# Side-chain replacements in a minibinder against an NTF2 family protein

The starting design is a helical minibinder of 86 residues, modelled against a nuclear transport factor 2 (NTF2) family protein. Its third and fourth helices, and the loop leading into the third, rest on a largely helical patch of the target.

Target: MAPKEVVLAYAEALGKGDIPTAFSFFSPEAKWHQPGAHQFAGIKSGTDEIGKMLGGMMEAAKGTFAIKPNGNIMVNGNFVAMPVRFSGTIDDRKIDMTGIDLFEVSNGKIIGVWLFSENQEVEDTFWGK

Starting design: SEEEERKEKIKRLIKRIEEFLEEVEENRDNKEKVEEIKEVAKEIMKIAPDLDLNYIYISAAAYSNDLEEIYRSAERQLEYVRAKLQ

Here is the predicted structure of the unmutated complex.
């Protein structure tokens, strides 16, 4: 599976809320690089830690947290850049922000993800400490 | 002990997820029950919040409108929780 196809399939599964399928595209040692200085920030290693991060985000936002593709996917070799829009509500705080997920793909599996958030200070405030 | 208490909580969670899977299976052709089933998934997330477990799969079930996806997600949650008892 080409890197672009892997990322598109992951994004489709994630958009449906089909987490088992979405996670099937990750290598067991995949690293997710969550930027910022909030409670979910840092490098998550493996699907267990990535799942704890996403599960924590969904619980904090009471199911309102959503990530959607937001433009053309760009490819350079084994790297895939996907513009994203993410939104959610925690109590009276709201986020609706763009960013880029940069994926590194190896042997048909995602081995690394780097999120770049449009406004890191706003995202840090949204997730909190 | 703290370890024994943790294991007991995990066993209760396993049992509750197993019961949930049976409930979903019994209603897989009954779309009218989806909202009730989602509320049960939300209650499962509350059983033992202090366990520091990955709840992403039961969380996905709690916010899905598709009974097949709900089943697969809860089944994956069960698999994960069982592995933590070992």
């Amino acid at each position: 599976m080409a890197p672009k196809e892997v990322v598109l399939a992951y994004a489709e599964a994630l958009g449906k809320g089909d987490i088992p399928t979405a996670f099937s595209f990750f290598s067991p040692e995949a690293k997710w690089h969550q930027p910022g200085a909030h409670q979910f920030a840092g490098i998550k290693s493996g699907t267990d830690e990535i799942g704890k991060m996403l599960g924590g985000m969904m619980e904090a936002a009471k199911g309102t947290f959503a990530i959607k593709p937001n433009g053309n996917i760009m490819v350079n070799g084994n790297f895939v850049a996907m513009p994203v829009r993410f939104s959610g509500t925690i109590d009276d705080r709201k986020i609706d922000m763009t960013g880029i997920d940069l994926f590194e793909v190896s042997n048909g599996k995602i081995i690394g993800v780097w999120l770049f958030s449009e406004n890191q200070e706003v995202e840090d405030t949204f997730w909190g400490k | 002990s703290e370890e024994e208490e943790r294991k007991e909580k995990i066993k209760r969670l396993i049992k509750r997820i197993e019961e949930f899977l049976e409930e979903v299976e019994e209603n897989r052709d009954n779309k009218e029950k989806v909202e009730e089933i989602k509320e049960v998934a939300k209650e499962i997330m509350k059983i033992a919040p202090d366990l520091d477990l990955n709840y992403i799969y039961i969380s996905a079930a709690a916010y899905s409108n598709d009974l097949e996806e709900i089943y697969r997600s809860a089944e994956r949650q069960l698999e994960y929780v069982r592995a933590k008892l070992q």

On binder helix 3, I56, Y57 and A60 gather around target I19. Helix 4 adds salt bridges from R72 to target D18 and from K84 to target D48.

All structures and binding outcomes here are computed predictions, not measurements. Each mutant is made from, and compared with, the incumbent, meaning the best design so far. Target residues are labelled as such; all others are the binder's.

## R72→E

R72 pairs with target D18 and hydrogen-bonds to target T21. What happens when its charge is reversed?

Result: Predicted affinity falls sharply, and the mutant has no reliable binding position. Glutamate probably repels target D18. The starting design remains the incumbent.

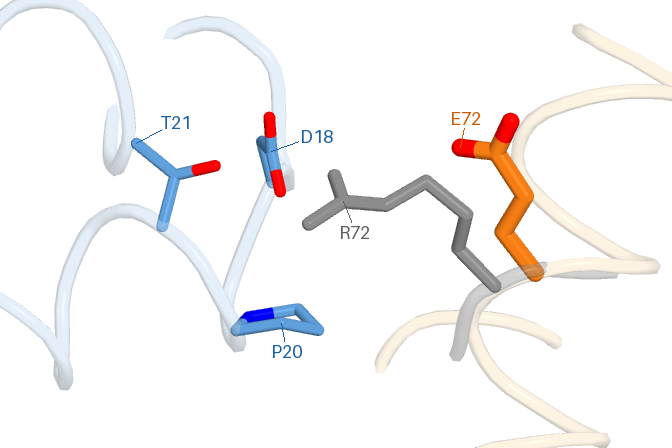
R72→E beside target D18, P20 and T21, with the old side chain gray, the new one orange and target residues blue. Here and below, any dashes link polar atoms that lie close in one sampled model; the discussion ignores those that don't recur across predictions.

## I56→L + Y63→I

On helix 3, I56 nestles against target I19, G51, L54 and G55, while Y63 rests on target G63. How do other hydrophobic shapes fare?

Result: The pair is expected to reduce affinity. The binder cannot be placed with confidence; a poorer fit is plausible, but neither replacement can be singled out.

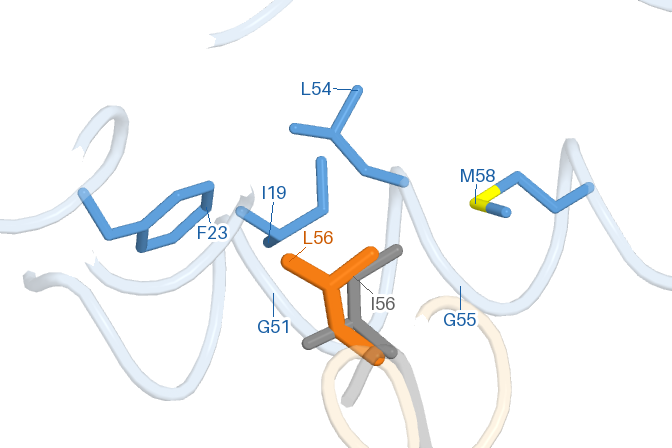
I56→L among target I19, F23, G51, L54, G55 and M58.

## R72→K

Lysine keeps the positive charge of R72 on a smaller head group. How does it compare beside arginine's partners, target D18 and T21?

Result: Predicted affinity rises, and this mutant becomes the incumbent. K72 retains the salt bridge and hydrogen bond and also lies against target P20, suggesting a closer fit with the same charge pairing.

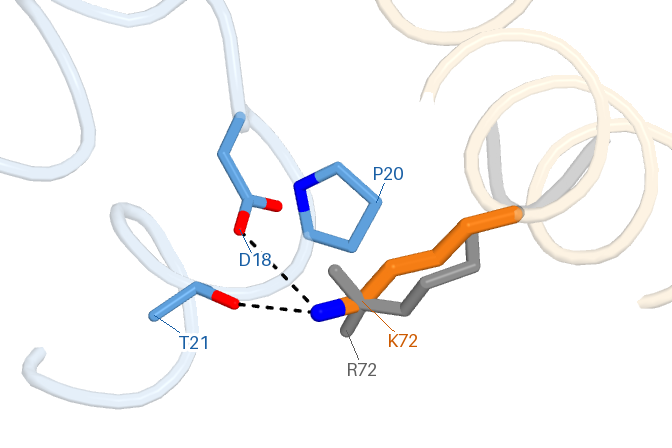
R72→K with target D18, P20 and T21.

## R76→I

R76, on helix 4, leans on target P20. What does a branched hydrocarbon do in its place?

Result: Predicted affinity falls, so R76 stays. I76 still touches target P20, and the contacts alone do not explain the difference.

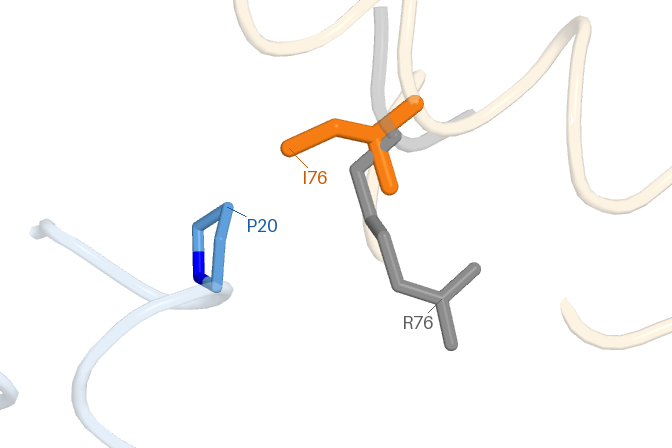
R76→I next to target P20.

## I56→N

In the incumbent, I56 contacts target I19, G51 and L54. How does polar asparagine fare here?

Result: This replacement is expected to reduce affinity greatly, and no dependable pose emerges. Burying an amide on this nonpolar surface probably costs hydrogen bonds to water with little in return.

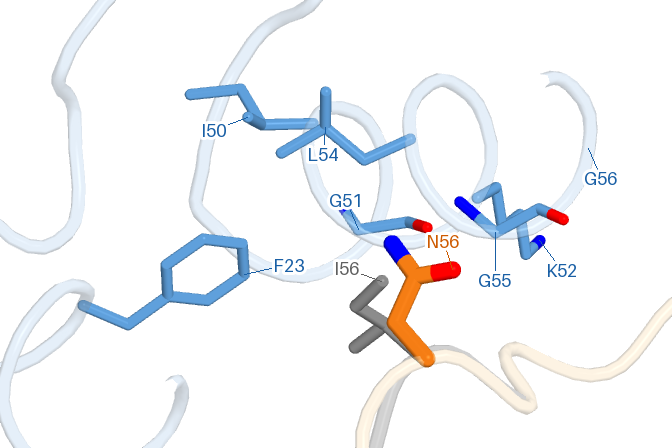
I56→N laid onto the earlier design's pose, near target F23, G51, L54 and G55.

## L53→T + R76→L

Loop residue L53 only grazes target K52, and R76 meets target P20. What if the first becomes polar and the second nonpolar?

Result: Predicted affinity drops steeply. The binder's placement is uncertain, and the loss cannot be divided between the replacements.

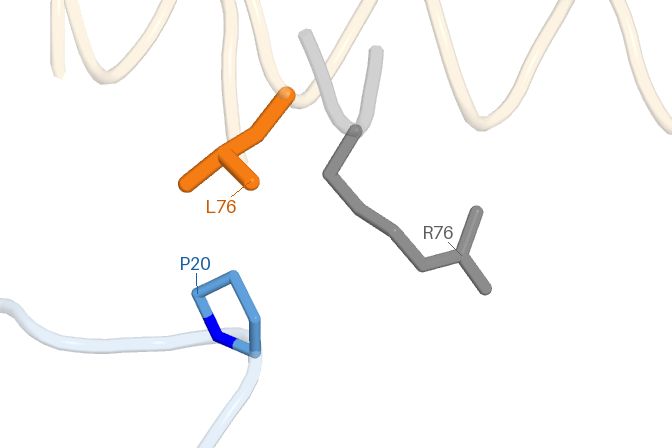
R76→L beside target P20.

## N54→A

N54, in the loop before helix 3, sits against target G51. What follows from trimming it to a methyl group?

Result: A large fall in predicted affinity follows, with no convincing bound arrangement. The amide may help shape the loop or fit it to the target helix.

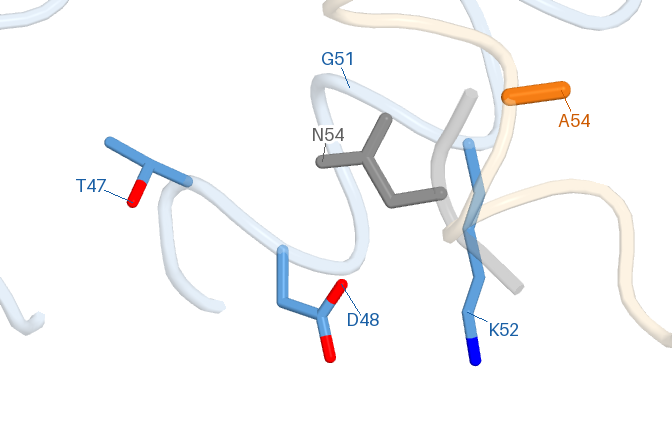
N54→A overlaid on the earlier design's pose, with target T47, D48, G51 and K52.

## D52→W + K84→N

Loop residue D52 makes a backbone hydrogen bond to target K52, and K84 pairs with target D48. What happens when both become neutral?

Result: Predicted affinity falls heavily, leaving the pose unresolved. Tryptophan's bulk, the loss of the K84 salt bridge, or both could be responsible.

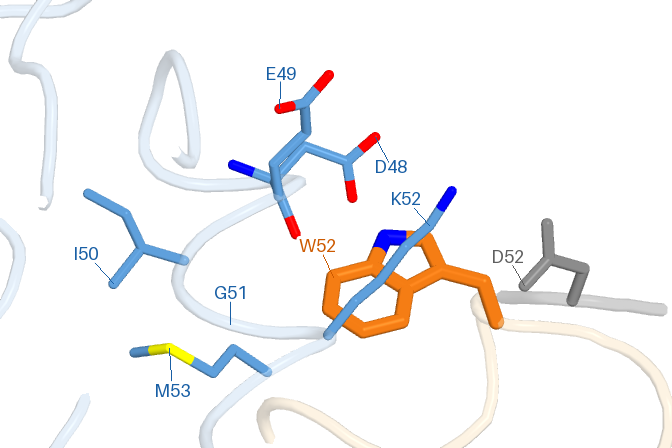
D52→W laid onto the earlier design's pose, beside target residues D48 through M53.

## Y63→E

The ring of Y63 lies by target G63, in a loop. How does an acidic side chain compare?

Result: Glutamate is expected to reduce affinity. E63 makes no lasting target contact, probably because it lacks the ring's reach and broad surface.

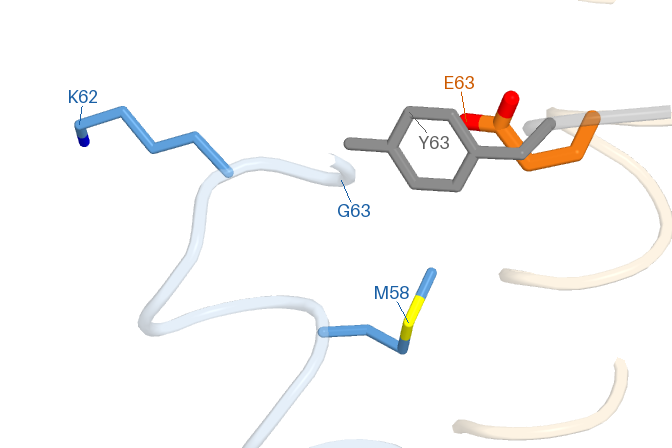
Y63→E near target M58, K62 and G63.

## P49→K

P49, on helix 2, has no consistent contact with the target. Does a long, positive side chain change anything?

Result: Predicted affinity rises sharply, giving a new incumbent with both K49 and K72. K49 lies against target E59 and forms a salt bridge with it. Nearby, N54 gains contact with target D48, while Y55 meets target G55 and hydrogen-bonds to the backbone of target G56. The charge pair probably helps, and removing proline may also let the loop settle.

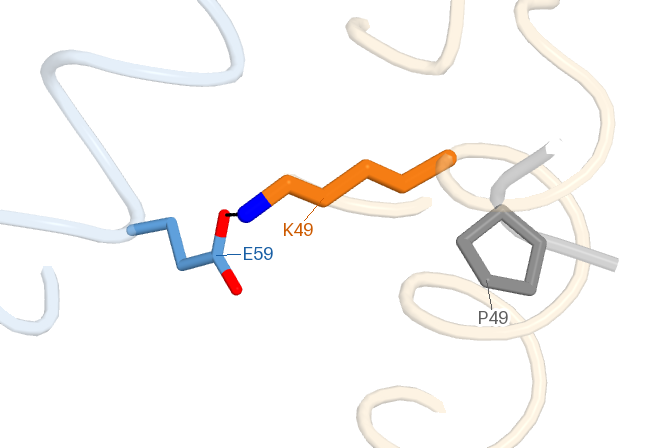
P49→K beside target E59, with the old binder laid onto the new pose.

## K72→D

K72 engages target D18, P20 and T21. What does a short acid do here?

Result: Aspartate is expected to reduce affinity severely. D72 holds no stable target contact. As with glutamate, repulsion from target D18 is the likely cause.

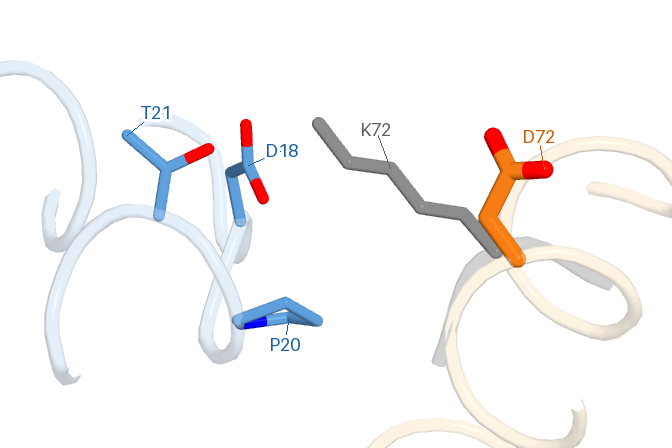
K72→D with target D18, P20 and T21.

## N54→V

N54 now touches target D48 and G51. How does valine, similar in size but nonpolar, compare?

Result: Predicted affinity falls far below the incumbent's. V54 keeps those contacts and I56 gains target G55, but K72 loses target P20 and T21, and Y80 loses its hydrogen bond to target D48. Taken with the alanine mutant, this suggests that asparagine helps seat the wider interface.

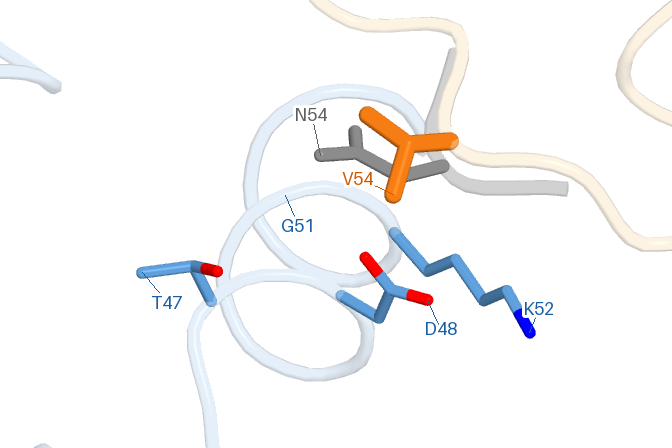
N54→V among target T47, D48, G51 and K52.

## K49→A

K49 forms a salt bridge with target E59. What happens with alanine, which suits helices but carries no charge?

Result: Predicted affinity drops sharply. A49 has no persistent target contact, Y55 loses a hydrogen bond to target E59, and Y63 leaves target M58. The earlier gain therefore seems to depend on lysine itself, beyond the removal of proline.

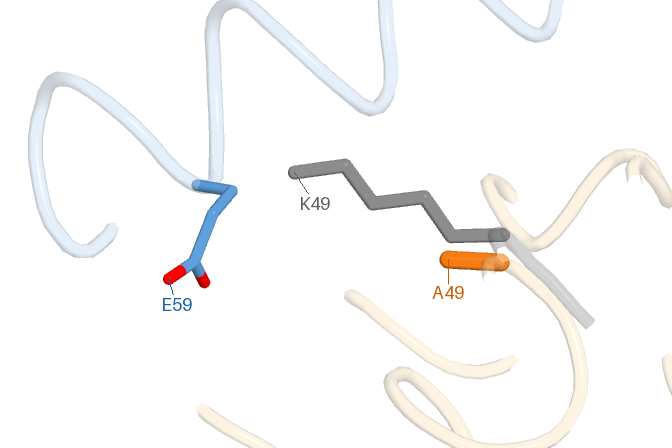
K49→A next to target E59.

## Y63→G

In the incumbent, Y63 spans target M58, K62 and G63. What if its side chain is removed?

Result: Glycine is expected to reduce affinity greatly. The position disengages from the target, and M45 loses contact with target E59. Lost packing and a more flexible helix may both contribute.

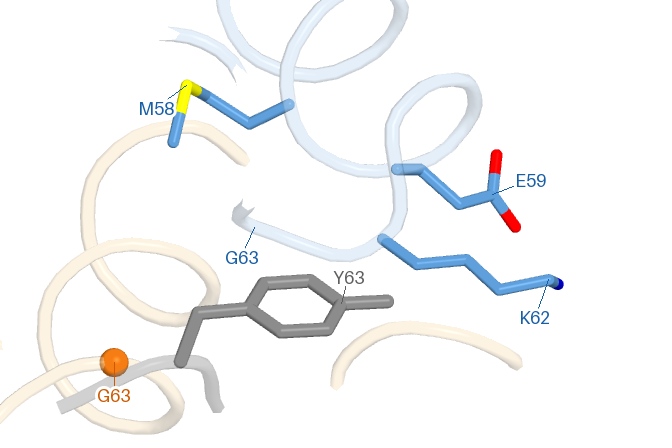
Y63→G with target M58, E59, K62 and G63.

## Y63→M

How does flexible methionine fare where Y63 meets target M58, K62 and G63?

Result: Predicted affinity falls, although M63 reaches the same residues. A rigid ring may cover them better, but the contacts do not settle the reason.

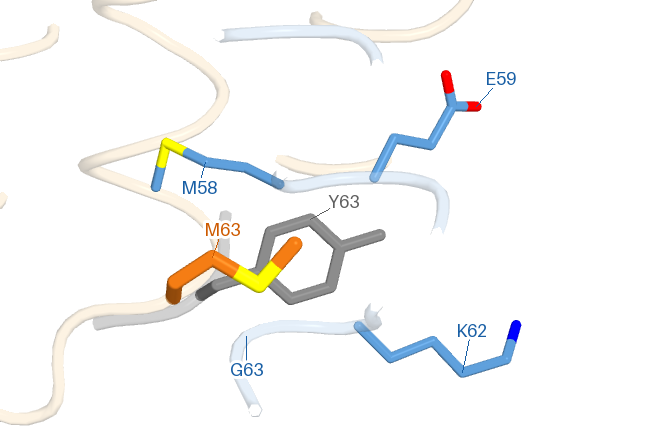
Y63→M with target M58, E59, K62 and G63.

## R76→L

R76 still rests on target P20. What does leucine do as a lone replacement?

Result: It is expected to reduce affinity. L76 keeps that contact, but K72 loses its salt bridge to target D18 and its contact with target P20, and D52 loses its backbone hydrogen bond to target K52. As with isoleucine, simply touching the proline appears insufficient.

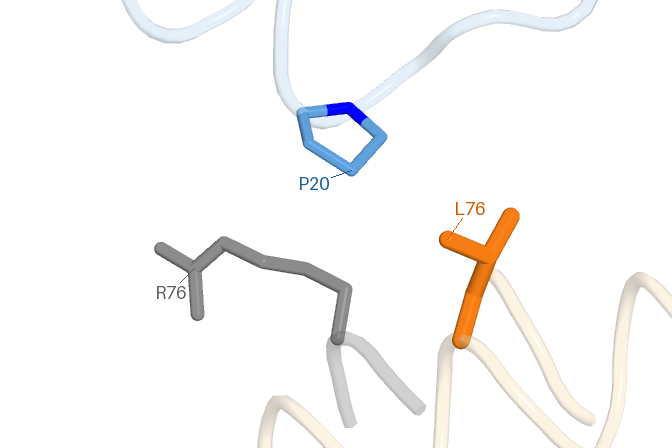
R76→L against target P20.

## E69→L + S73→N

On helix 4, E69 sits near the like charge of target D18, and S73 just brushes target P20. What comes of a nonpolar residue at the first site and an amide at the second?

Result: The pair is expected to enhance affinity, and both replacements join the incumbent. L69 rests on target D18, while N73 hydrogen-bonds to the backbone of target G17 and touches target I19. I56 gains target G55 and A60 gains target M58, though Y57 loses target F23. Relief of repulsion and the new hydrogen bond are both plausible causes, and neither is tested alone.

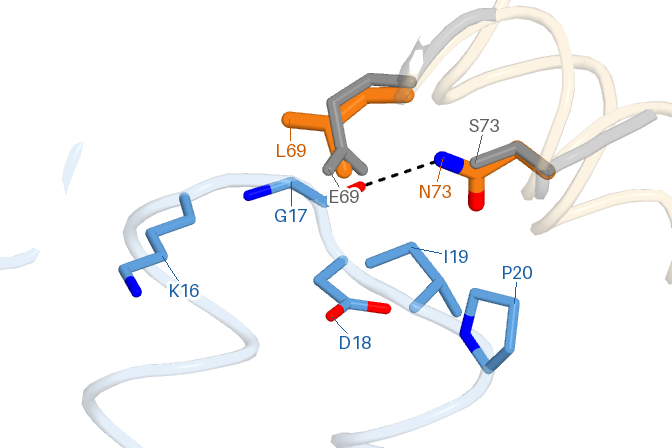
E69→L + S73→N beside target K16, G17, D18, I19 and P20.

## I56→H + Y63→W

I56 now contacts target I19, F23, G51, L54 and G55, and Y63 covers target M58, K62 and G63. How do a polar ring and a larger ring, respectively, compare?

Result: Predicted affinity falls. H56 loses target I19 and G55. W63 trades target M58 for target E59 and hydrogen-bonds to the backbone of target K62. M45 leaves target E59, and N54 shifts from target D48 to target K52. Poorer hydrophobic packing may be the cost, though either replacement could be responsible.

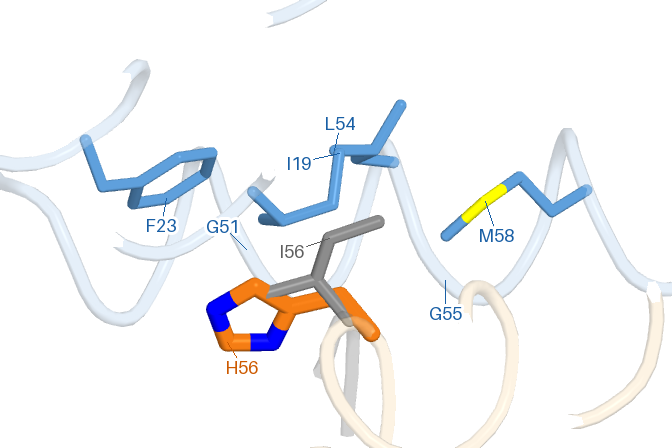
I56→H among target I19, F23, G51, L54, G55 and M58.

## D52→N + N73→D

D52 has a salt bridge and a backbone hydrogen bond with target K52; N73 bonds to the backbone of target G17 and touches target I19. What happens when acid and amide trade places?

Result: Predicted affinity falls steeply, and the incumbent stands. N52 hydrogen-bonds to target K52 without the salt bridge, and D73 switches its hydrogen bond to the backbone of target I19. The loop rearranges, with N54 leaving target D48 and G51, and Y55 moving from target G55 to target T47 and D48. The lost charge pair or the new acid near target D18 could explain the fall.

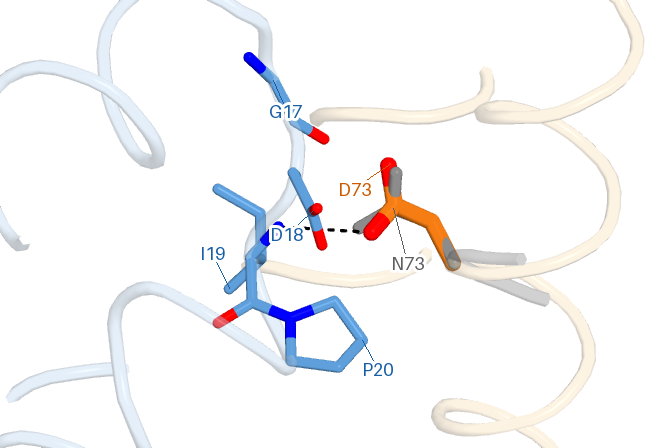
N73→D beside target G17, D18, I19 and P20.

## The final design: P49→K + E69→L + R72→K + S73→N

The last incumbent is the best of the series. Its predicted affinity is far above that of the starting design, and its interface is modelled with confidence.

Final design: SEEEERKEKIKRLIKRIEEFLEEVEENRDNKEKVEEIKEVAKEIMKIAKDLDLNYIYISAAAYSNDLELIYKNAERQLEYVRAKLQ

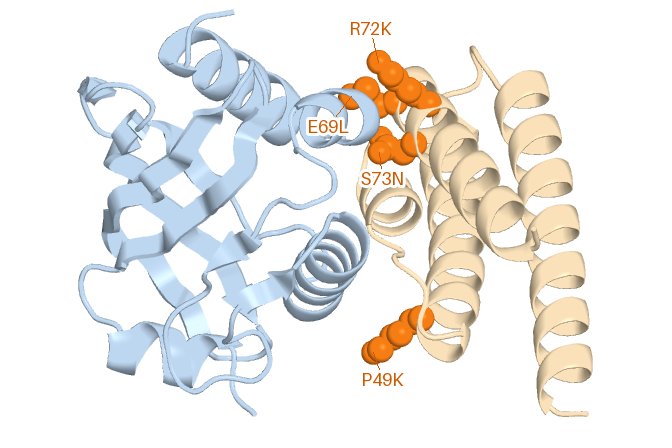
The final complex, with the target pale blue, the binder pale orange and side chains that differ from the start as orange spheres.

## What this target wants from a binder

The predictions favor a hydrophobic center, with I56, Y57 and A60 around target I19, and the ring of Y63 across target M58, K62 and G63. Around it they favor complementary charges, most clearly K49 facing target E59 and K72 facing target D18, where lysine outranks arginine. The salt bridges from D52 to target K52 and from K84 to target D48 fit this pattern, although neither is tested alone.

They also favor asparagine at loop position 54, arginine at 76 over target P20, and L69 together with N73 beside target G17 through I19.

The choices to avoid, on these predictions, are acids at 72, asparagine at 56, proline or alanine at 49, alanine or valine at 54, leucine or isoleucine at 76, and loss of the ring at 63.